# Exploring a nanobody interface, two substitutions at a time

The target is a plasmid stabilization protein from Eubacteriales.

Target sequence: MIIEYLEAALSDLDNITDYYYITFGIDSAQKIYEQIRETVSRLERFPNSGTPSKDRLLKLLGYKEIYSGRFVIVYRADEGEGKVFINHIADTQTDYPNLFK

Starting nanobody, numbered sequentially rather than by an antibody scheme: EVQLVESGGGVVQPGGSLRLSCAASGFILGRHGMYWYRQAAGIERELIATIFPNGNLYYVDSVKGRFTISRDNSENTMYLQMNSLRAEDTGLYYCARLDPFEGFRVYWGQGTLVTVSS

Backbone model:
């Protein structure tokens, strides 16, 4: 299946990398970016490997979660389009309860 | 092509104010983290303020409460309002953009000079 990052997920990545850059430096920002993208890339072959979303409404809408370290990646696989849509990426220590509201 | 052009530098007395501008072209400024740096003579360039894509703000302790970063997305321009200026604020001020999607390339402006002197 083909990975498609939605605009919100791209914005999430930019925010994460900017935060790591100012806090830990460019090497750390590059590492976290590559780590997240590598985790997401596995969904090309294993689109159903995630667990149903912990948010009840998103679970009903078919959203799933995979983890890249402390980051959660929220996605939905669309078999009809042959695509995996990456909706959000969040730090589970600070952001996860607020991602979907 | 991506370009950043700073303006608004000049000579001011201690306690004075200046407003710096960073006009962006070749990209949508509001979709990226934008940074202000400064460099005094003989010192490494230092980060002083950041505006994140989500609008969150960051300031280093030495400017917090005196400097305000903002942006006007309709003008594709970022600003730095500098109040209560001190002699140690003298230096070249740069705006910058980090692009994680192009190998973490940093785009710099040419800099604008701020001199705080009596």
């Amino acid at each position: 299946m083909i990975i498609e990052y939605l605009e919100a997920a791209l914005s999430d990545l930019d925010n994460i990398t900017d935060y790591y850059y100012i806090t830990f430096g460019i090497d750390s920002a590059q590492k976290i970016y590559e780590q997240i993208r590598e985790t997401v890339s596995r969904l090309e072959r294993f689109p159903n490997s995630g667990t149903p979303s912990k948010d009840r409404l998103l679970k009903l809408l078919g959203y799933k979660e995979i983890y890249s370290g402390r980051f959660v990646i929220v996605y939905r696989a669309d078999e009809g389009e042959g695509k995996v849509f990456i909706n959000h990426i969040a730090d589970t220590q600070t952001d996860y309860p607020n991602l979907f509201k | 092509e991506v370009q950043l052009v700073e303006s608004g530098g000049g000579v001011v007395q201690p306690g004075g104010s200046l407003r710096l501008s960073c006009a962006a072209s070749g990209f949508i400024l509001g979709r990226h983290g934008m940074y202000w740096y400064r460099q005094a003579a003989g010192i490494e360039r230092e980060l002083i303020a950041t505006i994140f894509p989500n609008g969150n703000l960051y300031y280093v302790d030495s400017v917090k409460g005196r400097f305000t970063i903002s942006r006007d997305n309709s003008e594709n321009t970022m600003y730095l309002q500098m109040n209560s200026l001190r002699a140690e604020d003298t230096g070249l001020y740069y705006c910058a953009r980090l692009d994680p999607f192009e190998g973490f390339r940093v785009y710099w402006g040419q800099g604008t000079l701020v001199t705080v002197s009596s």

All structures and binding effects here come from computation, not measurement.

## 1. His32→Tyr and Tyr58→Ile

Do these nanobody substitutions make a better binder, a worse one, or an equivalent one?

Prediction: A far worse binder. In the starting design, our first baseline, His32 in the CDR1 loop only grazes target Asp14, while Tyr58 in CDR2 rests against target Ile22. The mutant cannot be placed reliably on the target, so the responsible substitution is unclear. Neither is kept.

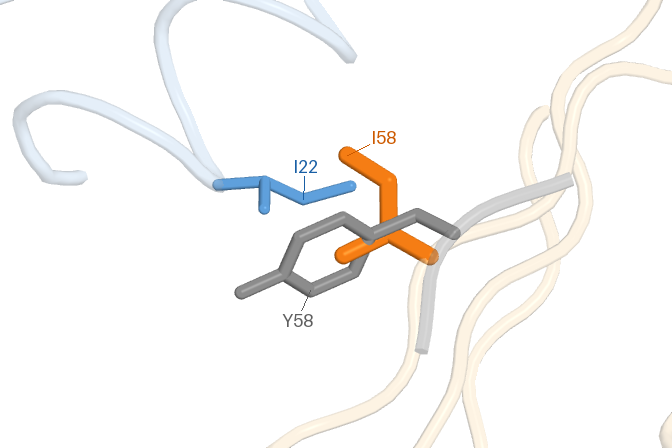
Tyr58→Ile beside target Ile22, with the old side chain gray, the new one orange and the target blue. These views use one predicted model apiece and draw its polar contacts as dashes; the text goes by what most predictions agree on, which may be fewer bonds.

## 2. Pro53→Asn and Pro100→Tyr

Does this pair improve recognition of the target?

Prediction: Yes, recognition improves. In CDR2, Pro53 simply lies against target Asp14 and Asn15, whereas Asn53 hydrogen-bonds to both and to target Ser11. In CDR3, Tyr100 preserves proline's packing against target Thr17 and Tyr33 and adds a hydrogen bond to Asp14.

Proline cannot donate hydrogen bonds, so the new side chains plausibly suit this polar stretch of helix better, although binder Asn54 and Phe101 lose some contacts. Both substitutions enter the baseline.

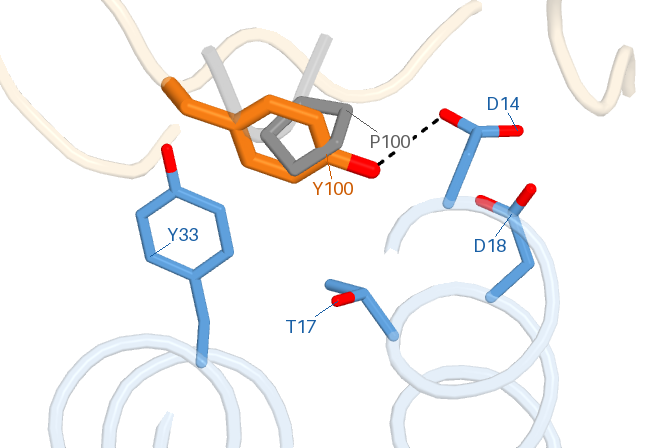
Pro100→Tyr with target Asp14, Thr17, Asp18 and Tyr33.

## 3. Tyr35→Val and Leu98→Tyr

Does this mutant still hold onto the target as well as the baseline?

Prediction: No, it holds on far less well. Tyr35 in CDR1 hydrogen-bonds to target Asp18 and lies against Tyr21 and Ile22, while Leu98 in CDR3 meets target Thr17 and Tyr21. Valine cannot make that bond, and tyrosine may crowd position 98, but there is no dependable model of the complex to check. The baseline stays.

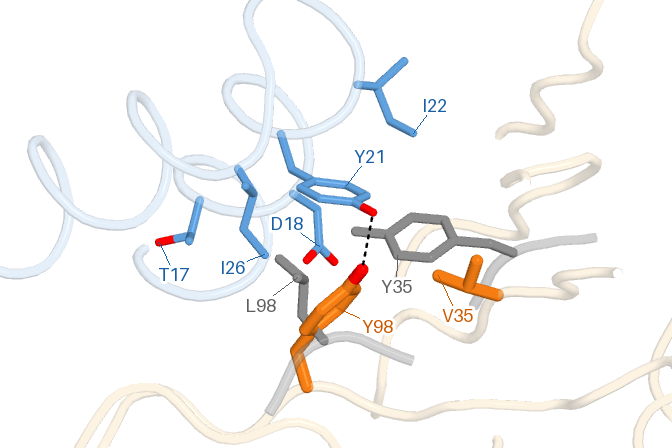
Tyr35→Val and Leu98→Tyr near target Thr17, Asp18, Tyr21 and Ile22.

## 4. Tyr35→Lys and Phe52→Asn

Is this mutant better, worse, or equivalent?

Prediction: About equivalent. Lys35 replaces tyrosine's hydrogen bond to target Asp18 with a salt bridge and still touches Tyr21. In CDR2, Asn52 trades phenylalanine's packing against target Asp18, Tyr19 and Ile22 for a hydrogen bond to Asn15.

The nanobody shifts, gaining some contacts while its Gly33 and Asn53 lose hydrogen bonds. Gains and losses appear to cancel, and the pair is not adopted.

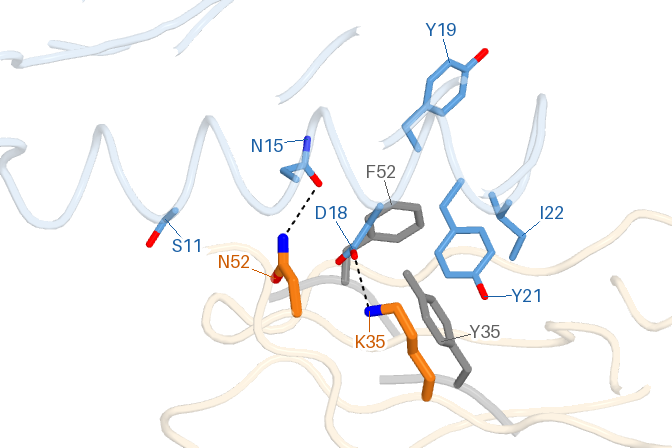
Tyr35→Lys and Phe52→Asn with target Asn15, Asp18, Tyr19, Tyr21 and Ile22.

## 5. Tyr35→Glu and Asn54→Thr

Do these substitutions confer improved recognition?

Prediction: No, recognition worsens sharply. Glutamate brings a negative charge to where Tyr35 bonds with target Asp18, so repulsion is a reasonable suspect. Threonine also replaces a CDR2 residue that touches target Asn15. No convincing bound arrangement emerges, and both substitutions are dropped.

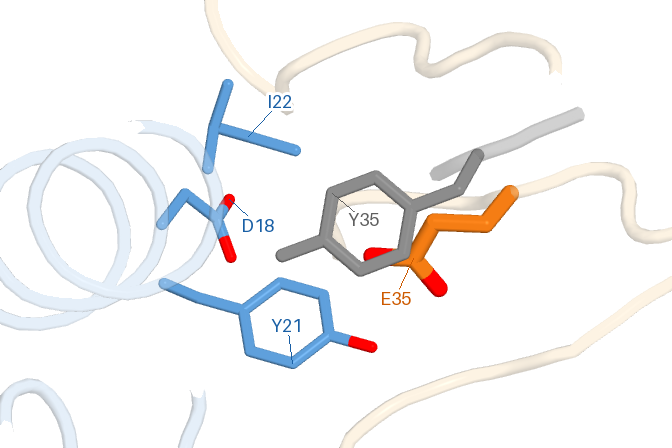
Tyr35→Glu with target Asp18, Tyr21 and Ile22.

## 6. Tyr100→His and Phe104→Arg

With these CDR3 substitutions, does the nanobody hold on as well as before?

Prediction: No, it holds on less well. His100 hydrogen-bonds to target Asp14, Thr17 and Asp18 but loses tyrosine's contact with Tyr33. Arg104 forms a salt bridge with target Asp27, giving up phenylalanine's packing across Thr17, Ile26, Ala29, Gln30 and Tyr33.

Polar groups must shed water to pair up, so the new bonds may not repay the lost packing. The baseline stands.

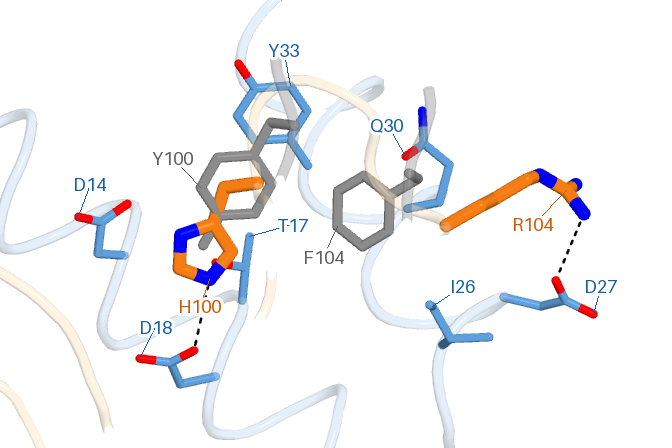
Tyr100→His and Phe104→Arg with target Asp14, Thr17, Asp18, Asp27 and Tyr33.

## 7. Phe52→Ser and Asn53→Ser

Do two serines in CDR2 leave the binder better, worse, or equivalent?

Prediction: Far worse. Ser52 only brushes target Asn15, where phenylalanine covers Asp18, Tyr19 and Ile22. Ser53 still bonds to target Ser11 and Asn15 but misses Asp14, and binder Gly33 loses its backbone bond to target Asp18. The serines seem too short to replace what is removed, and neither is retained.

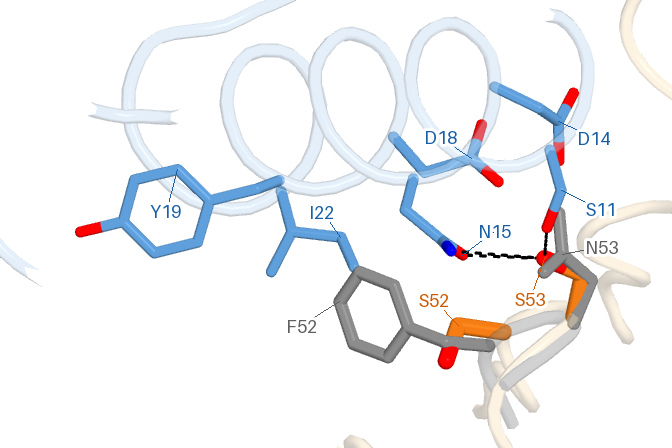
Phe52→Ser and Asn53→Ser with target Ser11, Asp14, Asn15, Asp18, Tyr19 and Ile22.

## 8. Arg31→His and Tyr100→Pro

Is the target recognized any better by this mutant?

Prediction: No; recognition is essentially unaffected. In CDR1, His31 gives up arginine's salt bridge to target Glu7. Pro100 loses the hydrogen bond to target Asp14 but still meets Thr17 and Tyr33.

Neighbors may compensate: binder His32 now bonds to target Asp14, and binder Phe101 reaches target Leu10 and Tyr33. The baseline keeps Arg31 and Tyr100.

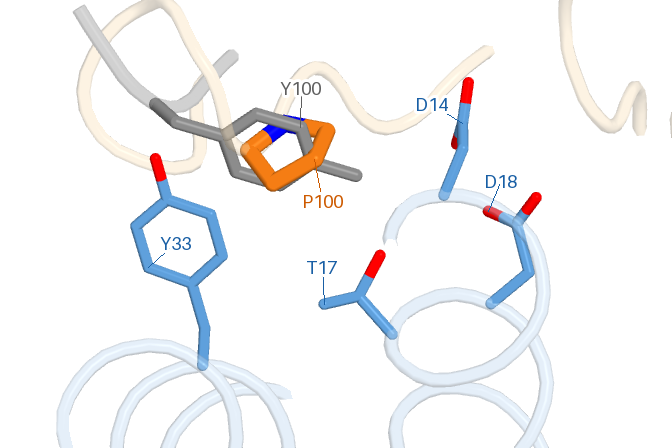
Tyr100→Pro with target Asp14, Thr17, Asp18 and Tyr33.

## 9. Tyr35→Ser and Asn53→Ile

Does the nanobody keep its hold after these substitutions?

Prediction: No, its hold is much weaker. Serine is probably too short to stand in for Tyr35 at target Asp18 and Tyr21, and isoleucine's side chain cannot reproduce asparagine's hydrogen bonds to target Ser11, Asp14 and Asn15. The mutant's placement is too uncertain to confirm either explanation. Both are discarded.

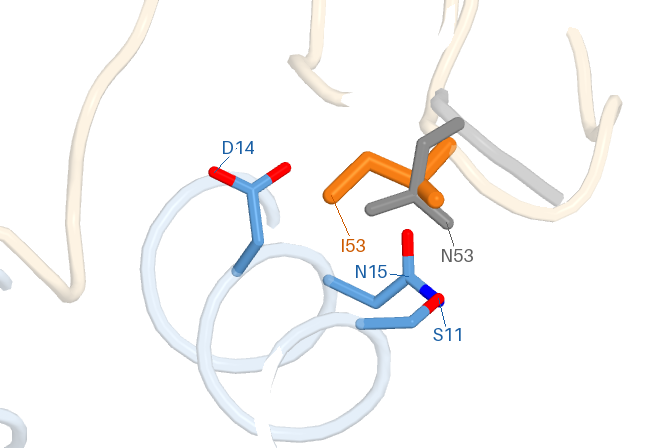
Asn53→Ile, overlaid on the baseline's pose, with target Ser11, Asp14 and Asn15.

## 10. Tyr35→His and Phe52→Ser

How does this mutant compare: better, worse, or equivalent?

Prediction: Far worse. In the baseline, both aromatic rings lie against target Asp18 and Ile22. Histidine is shorter than tyrosine and serine has no ring, so the pair may leave this helix poorly covered, though the modelling settles on no trustworthy complex. The baseline is unchanged.

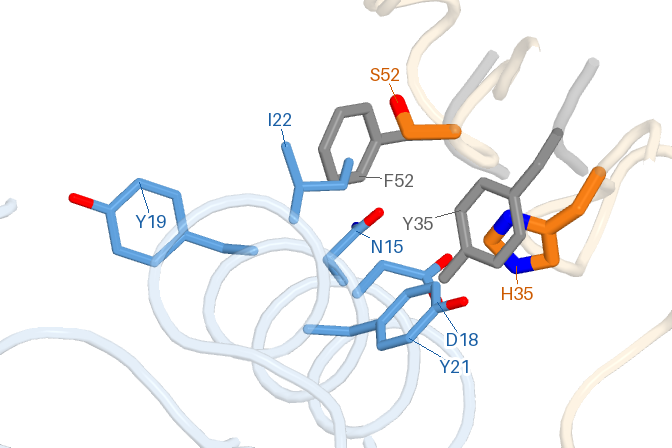
Tyr35→His and Phe52→Ser near target Asp18, Tyr19, Tyr21 and Ile22.

## 11. Tyr58→Thr and Phe104→His

Does recognition improve with this pair?

Prediction: No, it worsens greatly. Tyr58 covers target Ile22, and Phe104 sits on the patch around target Ile26, Ala29 and Tyr33. Smaller, more polar replacements may suit these largely nonpolar surfaces poorly, but their contacts cannot be reliably assigned. Neither carries forward.

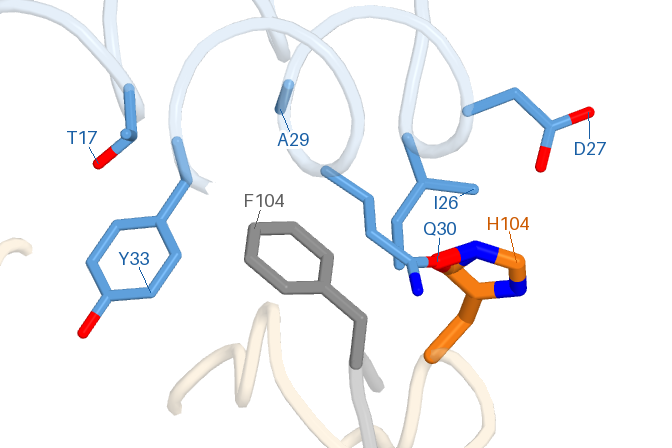
Phe104→His near target Thr17, Ile26, Ala29, Gln30 and Tyr33.

## 12. Tyr35→Leu and Leu98→Ile

Does this mutant grip the target as well as the baseline does?

Prediction: No, far less well. Both new side chains still touch target Tyr21, but Leu35 loses target Asp18 and Ile22, and Ile98 loses target Thr17. Hydrophobic contact with Tyr21 appears insufficient, consistent with position 35 needing a polar tip that reaches Asp18. The pair is set aside.

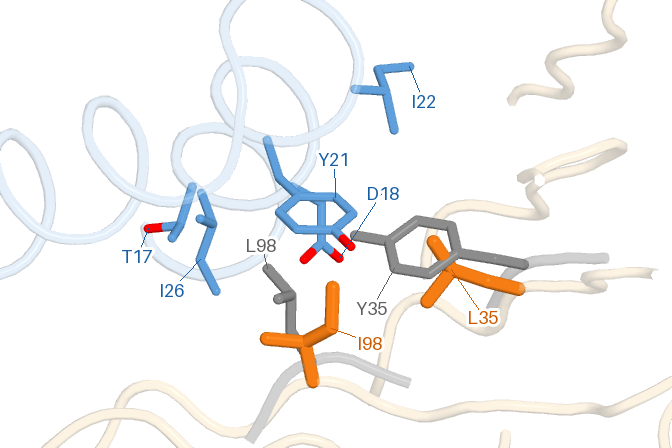
Tyr35→Leu and Leu98→Ile with target Thr17, Asp18, Tyr21 and Ile22.

## 13. Phe104→Val and Val106→Phe

Does swapping these CDR3 residues give a better, worse, or equivalent binder?

Prediction: A better binder. Val104 keeps only target Ile26 and Gln30 from phenylalanine's broad footprint. Phe106 just skims target Tyr21 and Ile26, whereas Val106 sits against Tyr21. These contacts alone do not explain the gain.

One clue is that binder Tyr100 now lies across target Thr17, Ile26, Ala29, Gln30 and Tyr33, the patch Phe104 previously covered. The swap may let the loop settle more favorably. This mutant becomes the baseline.

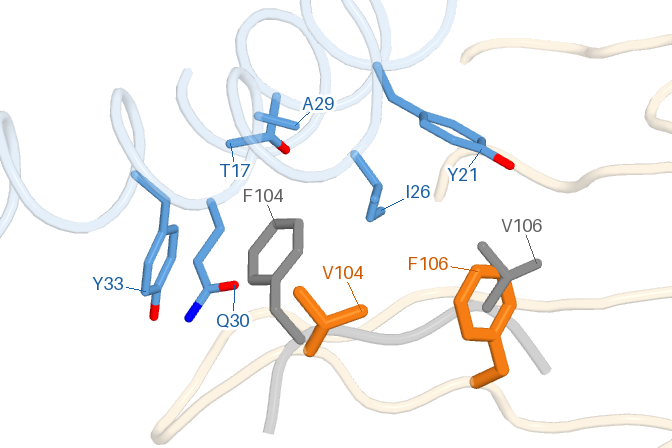
Phe104→Val and Val106→Phe with target Tyr21, Ile26, Gln30 and Tyr33.

## 14. Gly33→His and Asn54→Tyr

Do these larger side chains improve recognition?

Prediction: No, recognition is much worse. Gly33 in CDR1 approaches closely enough for its backbone to hydrogen-bond with target Asp14 and Asp18, while Asn54 touches target Asn15. Added rings could obstruct that approach, although no credible bound structure is available to show it. The baseline remains.

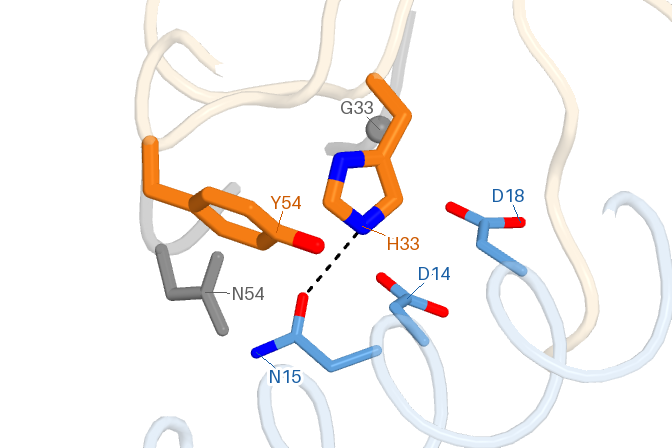
Gly33→His and Asn54→Tyr with target Asp14, Asn15 and Asp18.

## 15. Tyr100→Pro and Phe101→Trp

Does this version of CDR3 hold onto the target as well as before?

Prediction: No, it holds on less well. Trp101 exchanges phenylalanine's contact with target Arg37 for Tyr5, Leu10, Leu13 and Tyr33, and both new residues make backbone hydrogen bonds to Tyr33. However, Pro100 does not reach target Ile26, Ala29 or Gln30.

Proline is tolerated in mutant 8, perhaps because Phe104 is there to cover that patch. Neither substitution is kept.

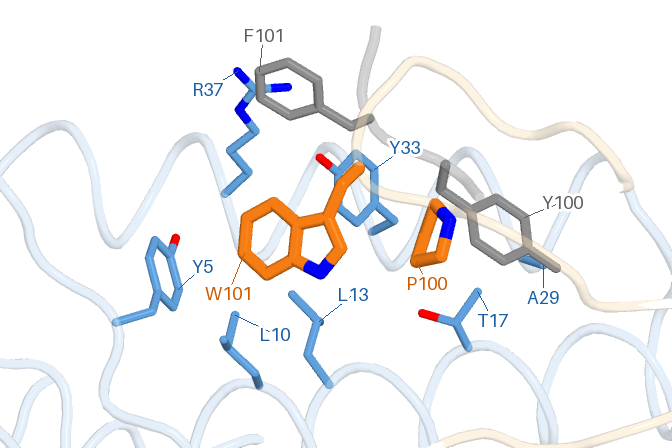
Tyr100→Pro and Phe101→Trp with target Tyr5, Leu10, Leu13, Tyr33 and Arg37.

## 16. Arg31→Asn and Tyr100→Asp

Is the resulting binder better, worse, or equivalent?

Prediction: Far worse. Asn31 loses the salt bridge to target Glu7. Asp100 hydrogen-bonds to target Thr17, but withdraws from Ile26, Ala29 and Gln30 and puts its negative charge near Asp14. Mutant 8 loses the same salt bridge at little net cost, which suggests, without proving, that aspartate is the larger problem. The baseline stays.

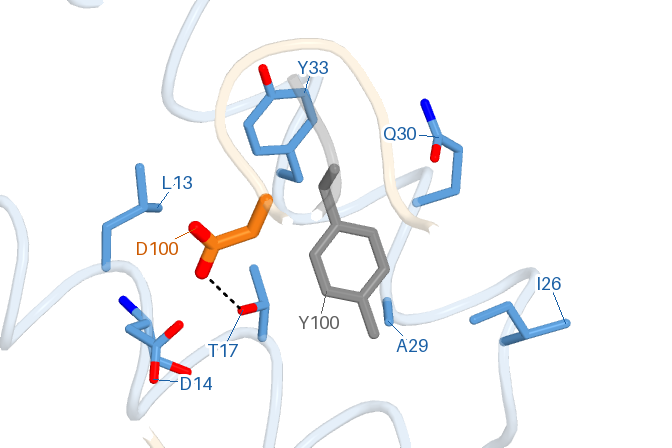
Tyr100→Asp with target Asp14, Thr17, Ile26, Ala29, Gln30 and Tyr33.

## 17. Asn54→Leu and Gly103→Asp

Does this pair help the nanobody recognize its target?

Prediction: No, recognition falls steeply. Leu54 leaves target Asn15 for Pro97, near the target's C-terminus, and binder Asn53 loses its bond to target Asp14. In CDR3, Asp103 only grazes target Gln30, as glycine does. These modest changes do not fully explain so large a drop. Both substitutions are left behind.

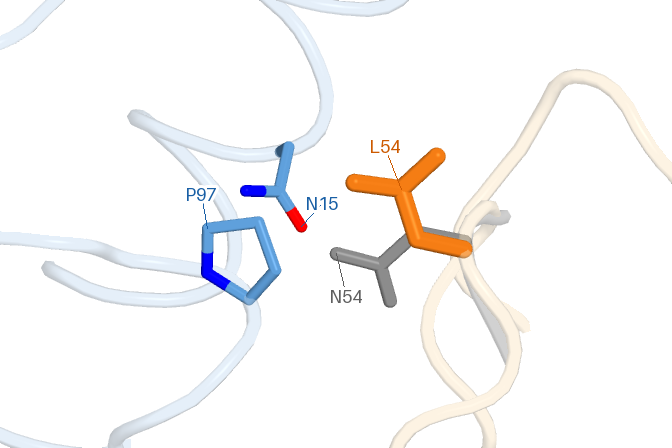
Asn54→Leu with target Asn15 and Pro97.

## 18. Tyr100→Leu and Val104→Phe

Is this mutant's hold on the target as good as the baseline's?

Prediction: No, it is weaker. Phe104 adds target Ala29 and Tyr33 to valine's contacts. Leu100 meets target Leu13, Thr17 and Tyr33 but gives up the rest of tyrosine's patch, and binder Leu98 moves from target Tyr21 to Ile26. Covering the patch from position 104 may suit the loop less well than covering it from 100. The baseline is retained.

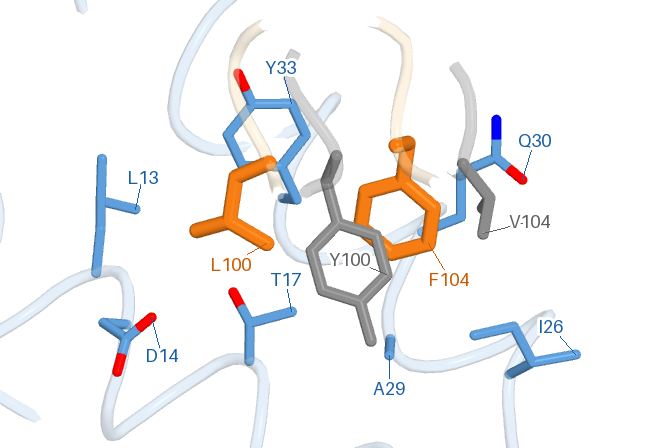
Tyr100→Leu and Val104→Phe with target Leu13, Thr17, Ile26, Ala29 and Tyr33.

## What this target wants from a binder

The best design is mutant 13, carrying Pro53→Asn, Pro100→Tyr, Phe104→Val and Val106→Phe. It is predicted to bind far better than the start, with moderate confidence in the modelled interface.

Final sequence: EVQLVESGGGVVQPGGSLRLSCAASGFILGRHGMYWYRQAAGIERELIATIFNNGNLYYVDSVKGRFTISRDNSENTMYLQMNSLRAEDTGLYYCARLDYFEGVRFYWGQGTLVTVSS

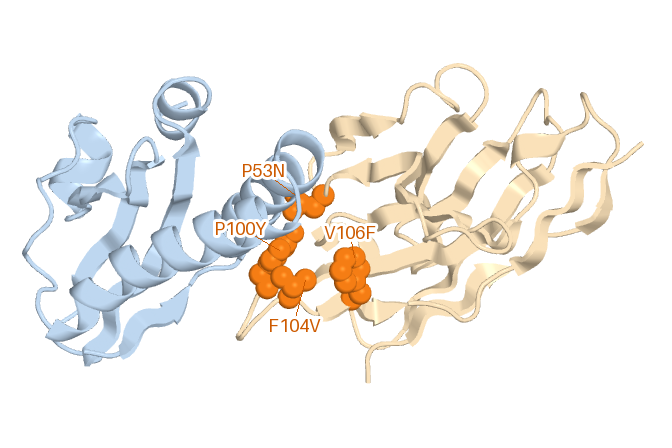
The final complex, with the target pale blue, the binder pale orange and side chains that differ from the start as orange spheres.

Because substitutions come in pairs, preferences at single positions are inferences. Along the target's polar stretch of Ser11, Asp14, Asn15 and Asp18, the predictions favor compact partners: asparagines at binder positions 53 and 54, and a glycine at 33 that lets the backbone approach. Position 35 appears to need a long side chain that bonds to target Asp18 while touching Tyr21. Tyrosine serves, and lysine is tolerated alongside Asn52.

On the more hydrophobic surfaces, the predictions favor binder Phe52 and Tyr58 over target Ile22, and binder Leu98 against target Tyr21, which also hydrogen-bonds to the nanobody's framework Tyr37. The patch around target Ile26, Ala29 and Tyr33 is best covered by binder Tyr100, in a loop that also carries Val104 and Phe106.

The predictions disfavor acidic side chains near target Asp14 and Asp18, bulk at binder positions 33 and 54, short replacements for Tyr35, and trading CDR3's packing for extra polar bonds.